The target is thioredoxin from Coriobacteriales.

Target sequence: MHLRELAPGEQLEDIIASSPLALLQFGTQSCAPCGALHQKIDSWLDEREKTPGHLPLAAVYISLDEHPALAAQADVLSAPTLRFYAEGQLWAEAKGYFSLEAFLGRAERAEQILQEGTASQTR

Starting nanobody, numbered sequentially: QVQLVESGGGLVQAEGSLRLSCLVSGDVSNLYSMGWYRQAPGKQREFVARILGNGYTNYADSVRGRFTISKDNSKKTLYLQMGSLQPEDTAVYYCRLLSGELYWGQGTQVTVSS

All structures and binding changes described here are computational predictions, not laboratory measurements.

## Mutant 1: L98F

L98F, in the binder's CDR3, is expected to give a stronger binder. L98 lies against target E87, W91 and L114 and makes a backbone hydrogen bond to target Q89. Phenylalanine keeps all of these and also reaches target A86 and I113, while binder L102 gains contact with target L114. The larger ring probably fills this mostly hydrophobic patch better. The mutant becomes the template, the design on which further mutations are made.

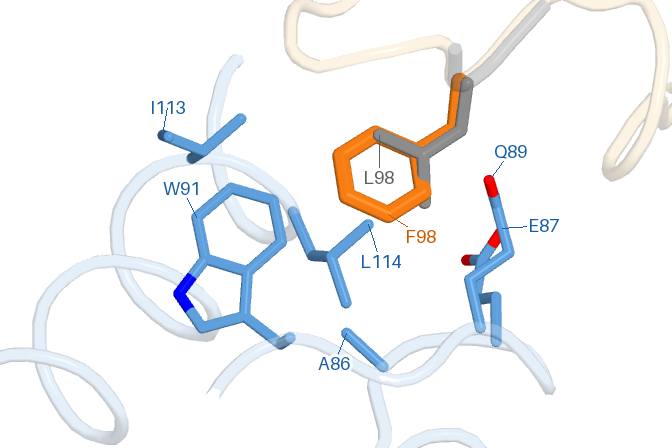
L98F among target A86, E87, Q89, W91, I113 and L114, with the old side chain gray, the new one orange and target residues blue. Throughout, dashed lines are the polar contacts of just the one model drawn; a bond that most other predictions lack is treated as absent in the text.

## Mutant 2: L52N

With L52N in CDR2, a weaker binder is expected. Leucine rests on target A17 and E87, whereas asparagine hydrogen-bonds to the backbone of A17. Binder N54 also loses a hydrogen bond to target E13. The new polar contact apparently does not repay these losses, and the template keeps L52.

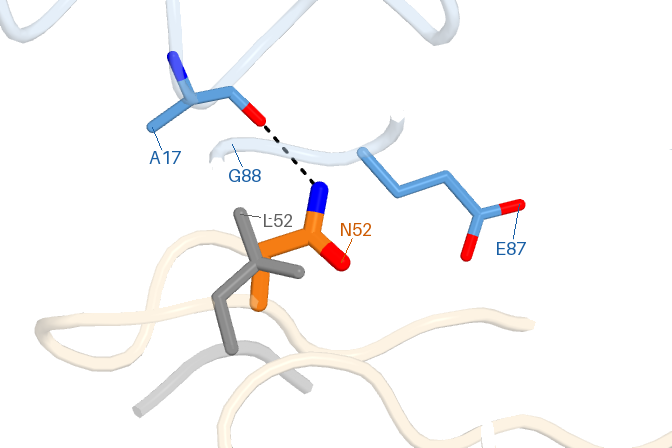
L52N beside target A17, E87 and G88.

## Mutant 3: L102I

The CDR3 mutation L102I leaves predicted binding about the same. Leucine contacts target I113 and L114, while isoleucine retains only I113. A hydrophobic side chain of the same size seems adequate against this helix, but it offers no advantage, so L102 stays.

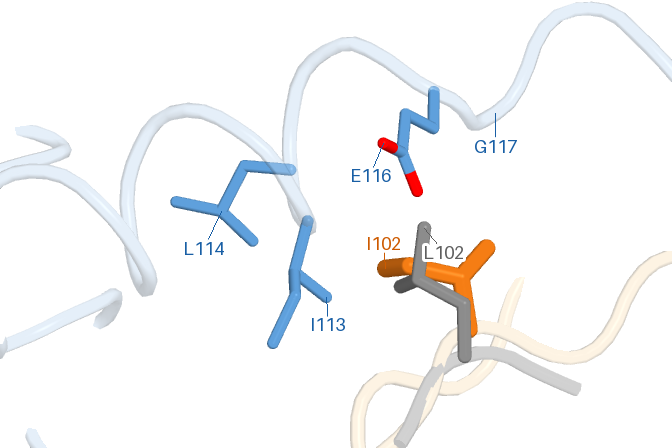
L102I with target I113, L114, E116 and G117.

## Mutant 4: F98I

The F98I mutant is expected to be a far weaker binder. Phenylalanine spans target A86, E87, W91, I113 and L114, but with isoleucine the nanobody cannot be placed reliably on the target. Since leucine also fits here, hydrophobicity alone seems insufficient, and isoleucine's branch next to the backbone may be the wrong shape. F98 is retained.

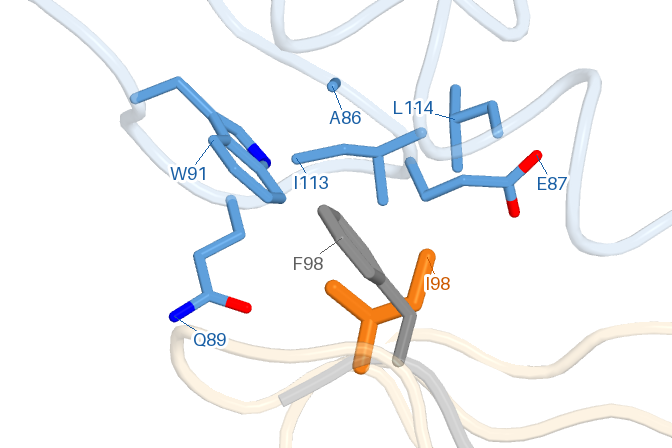
F98I amid target A86, E87, Q89, W91, I113 and L114.

## Mutant 5: S33N

S33N, in CDR1, is predicted to weaken binding greatly. The serine hydrogen-bonds to target E87, and the mutant yields no dependable model of the complex. Asparagine can also donate hydrogen bonds, so its extra bulk or different geometry is the likelier problem. The template is unchanged.

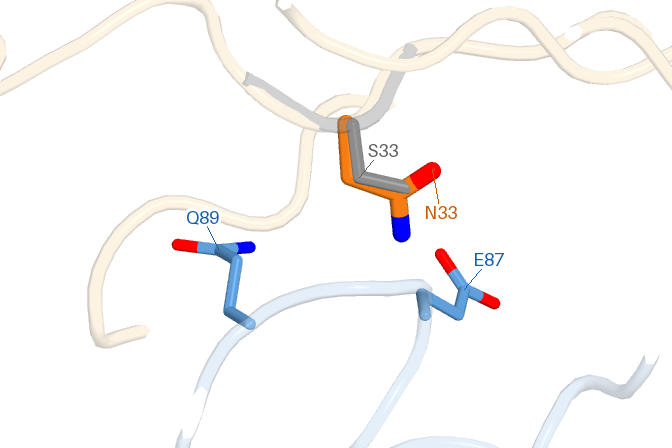
S33N superimposed on the template's pose, near target E87 and Q89.

## Mutant 6: S33D

A much weaker binder is expected from S33D. Its binding arrangement is too uncertain for contacts to be read. Aspartate would replace the hydroxyl that bonds to target E87 with a larger, negatively charged group, which plausibly repels the glutamate. Serine remains.

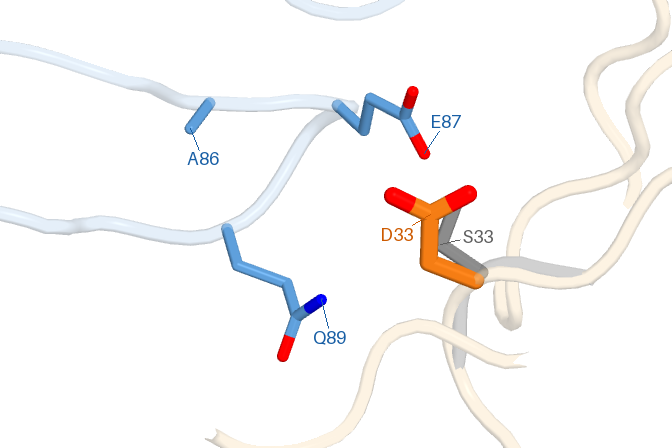
S33D laid onto the template's pose, with target A86, E87 and Q89.

## Mutant 7: E101I

The CDR3 mutant E101I is expected to be a stronger binder. The glutamate has no consistent contact with the target, and isoleucine only grazes target I113, so the contacts explain little. Removing a negative charge near a hydrophobic patch may help, as may a change in the loop's preferred shape. The template is now L98F/E101I.

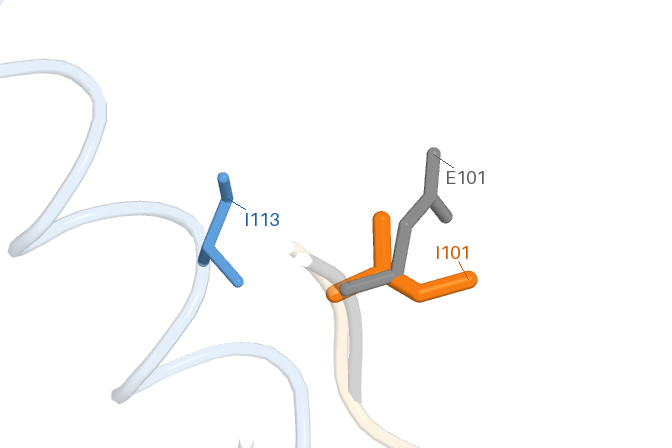
E101I next to target I113.

## Mutant 8: L102Y

L102Y sharply lowers predicted binding. Leucine sits against target I113 and L114, whereas tyrosine leaves the complex without a trustworthy model. Given that isoleucine is tolerated, the long aromatic side chain and its hydroxyl may not fit against the target helix. The mutation is discarded.

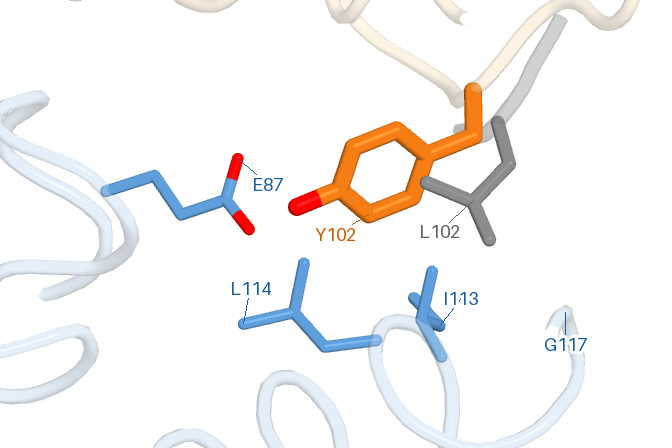
L102Y overlaid on the template's pose, with target E87, I113, L114 and G117.

## Mutant 9: Y32N

Introducing Y32N into CDR1 is expected to make a weaker binder. Tyrosine covers target G88 and Q89, but asparagine reaches only Q89. Glycine leaves its backbone open to a flat ring, and losing that cover probably accounts for the decline. The template keeps Y32.

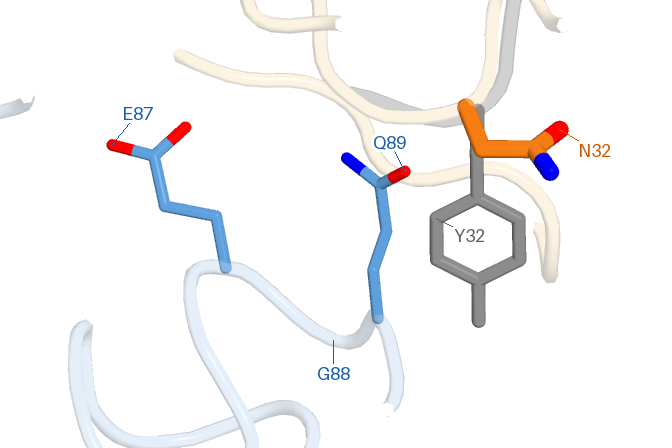
Y32N alongside target E87, G88 and Q89.

## Mutant 10: N54W

For N54W, in CDR2, the prediction is a weaker binder. In this template, N54 only brushes target E13 and A17. Tryptophan touches these and target G88 just as lightly, while binder Y56 loses its packing against target D14. The large ring seems to disturb a neighbor without finding a snug site of its own, and it is not carried forward.

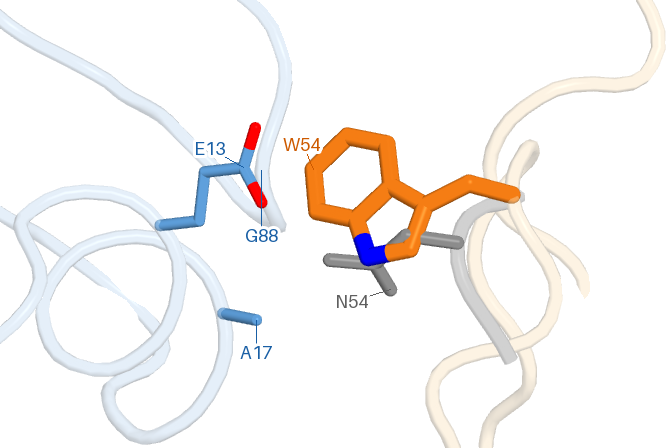
N54W near target E13, A17 and G88.

## Mutant 11: G100L

G100L, in CDR3, is expected to bind more weakly than the template. Glycine and leucine both make only glancing contact with target W91 and I113. Binder F98 regains a contact with target I113 that the current template lacks, so the contacts do not explain the result. The loop may need glycine's backbone freedom, and G100 stays.

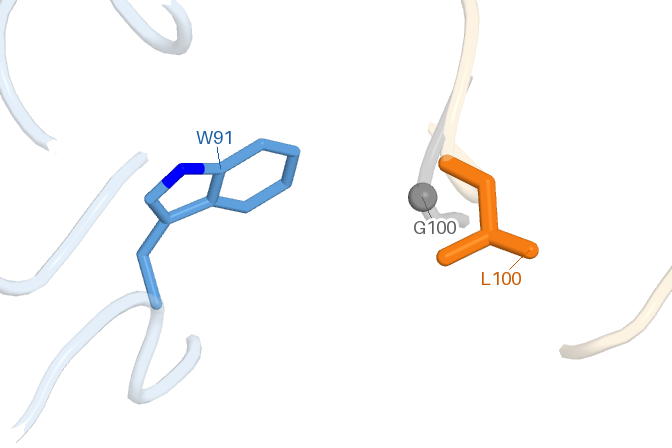
G100L beside target W91.

## Mutant 12: N54I

The N54I mutant is expected to be a weaker binder. Asparagine's light contacts with target E13 and A17 disappear, and isoleucine makes no lasting ones. Together with N54W, this suggests that a small polar residue suits this edge of the interface better than a hydrophobic one. N54 is kept.

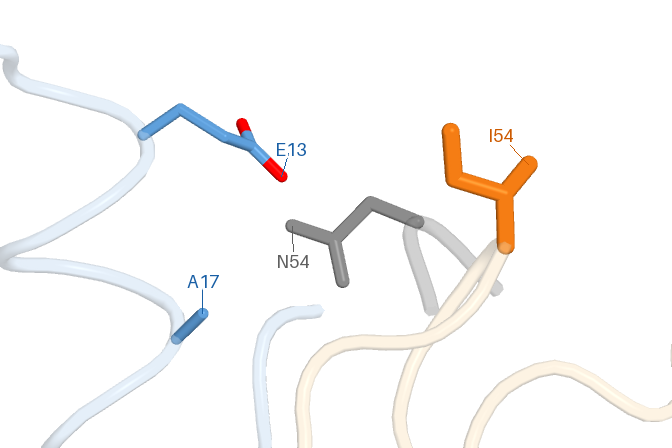
N54I with target E13 and A17.

## Mutant 13: L52P

L52P brings a large drop in predicted binding. Leucine's packing against target A17 and E87 dwindles to marginal contact, and binder N30 loses its hydrogen bond to target Q89. Proline has less reach and constrains the backbone, which may shift the neighboring loop as well. The template stands.

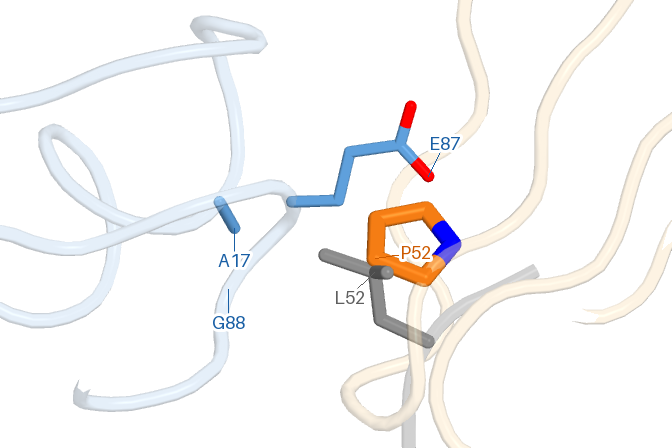
L52P near target A17, E87 and G88.

## Mutant 14: L102T

With L102T, the nanobody is expected to be a far weaker binder. Leucine leans on target I113 and L114, but no reliable complex emerges with threonine. Isoleucine shares threonine's branching and is tolerated, so the smaller size and polar hydroxyl are the more likely causes. L102 is retained.

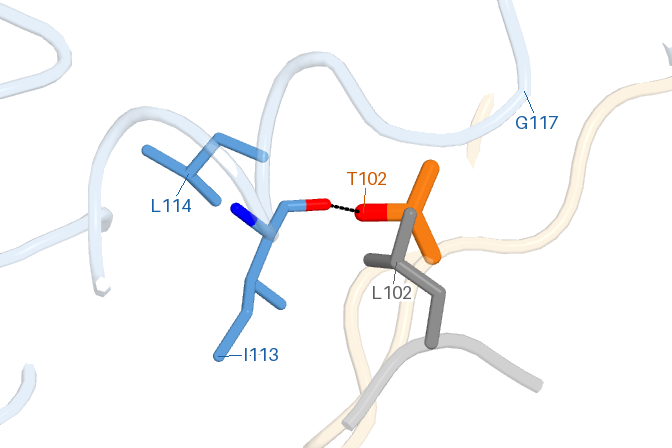
L102T with target I113, L114 and G117.

## Mutant 15: L52N

L52N, now made on the L98F/E101I template, is again expected to give a weaker binder. Packing against target A17 and E87 is once more exchanged for a hydrogen bond to the A17 backbone. This time nothing is lost elsewhere, which points to leucine's own packing as the important feature. The mutation is set aside.

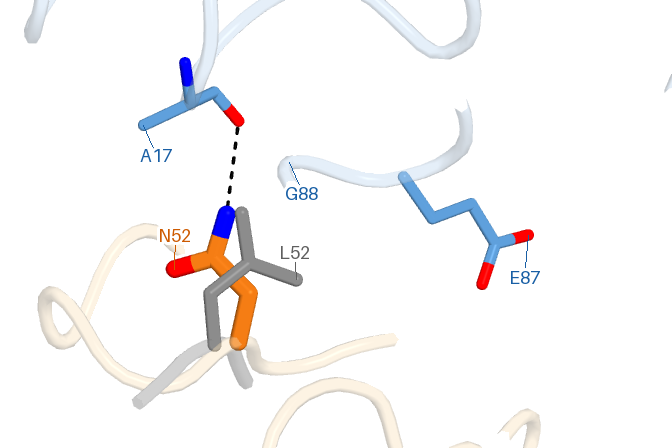
L52N alongside target A17, E87 and G88.

## Mutant 16: S33T

S33T is predicted to make a much weaker binder. Serine's hydrogen bond to target E87 gives way to a bond to that residue's backbone, along with some packing. Binder F98 gains packing against target Q89, but binder N30 loses its hydrogen bond to Q89 and binder Y32 leaves target G88. Even an added methyl group appears to displace CDR1, so S33 stays.

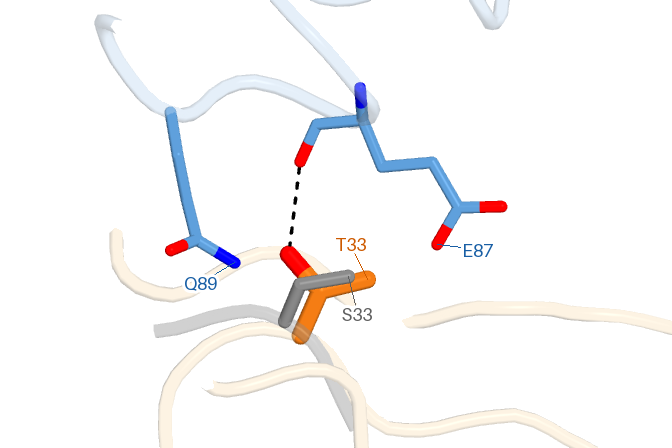
S33T beside target E87 and Q89.

## What the target asks of a binder

The best design is L98F/E101I. It is expected to be a far stronger binder than the starting nanobody, although its interface is modelled with only moderate confidence.

Final sequence: QVQLVESGGGLVQAEGSLRLSCLVSGDVSNLYSMGWYRQAPGKQREFVARILGNGYTNYADSVRGRFTISKDNSKKTLYLQMGSLQPEDTAVYYCRLFSGILYWGQGTQVTVSS

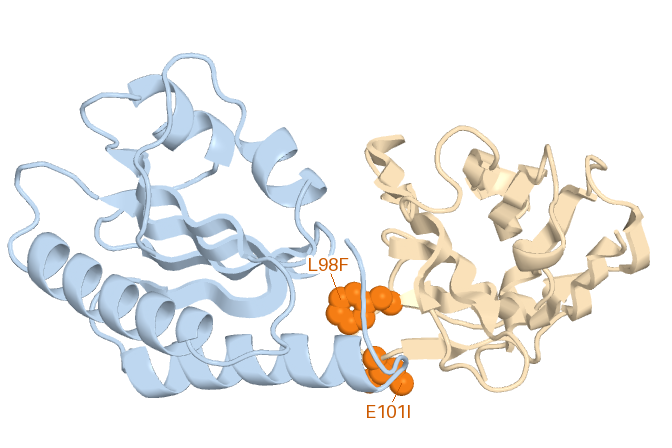
The final complex, with the target pale blue, the binder pale orange and the side chains changed by L98F/E101I as orange spheres.

The predictions favor a binder that surrounds target E87 and covers the hydrophobic surface beside it. Binder R50 and R96 form salt bridges with E87, though neither is tested by mutation, and S33 supplies a hydrogen bond where only serine, of the residues tried, seems to fit. The hydrophobic surface prefers an aromatic ring at binder position 98, against target W91 and L114, and leucine or isoleucine at 102, against target I113.

Around this core, the models favor leucine at binder position 52 on target A17, and tyrosine at 32 over target G88 and Q89. At the binder's rim, they prefer asparagine at 54, glycine at 100 and isoleucine over glutamate at 101. They argue against extra bulk or negative charge at 33, isoleucine at 98, tyrosine or threonine at 102, asparagine or proline at 52, and larger hydrophobic residues at 54 or 100.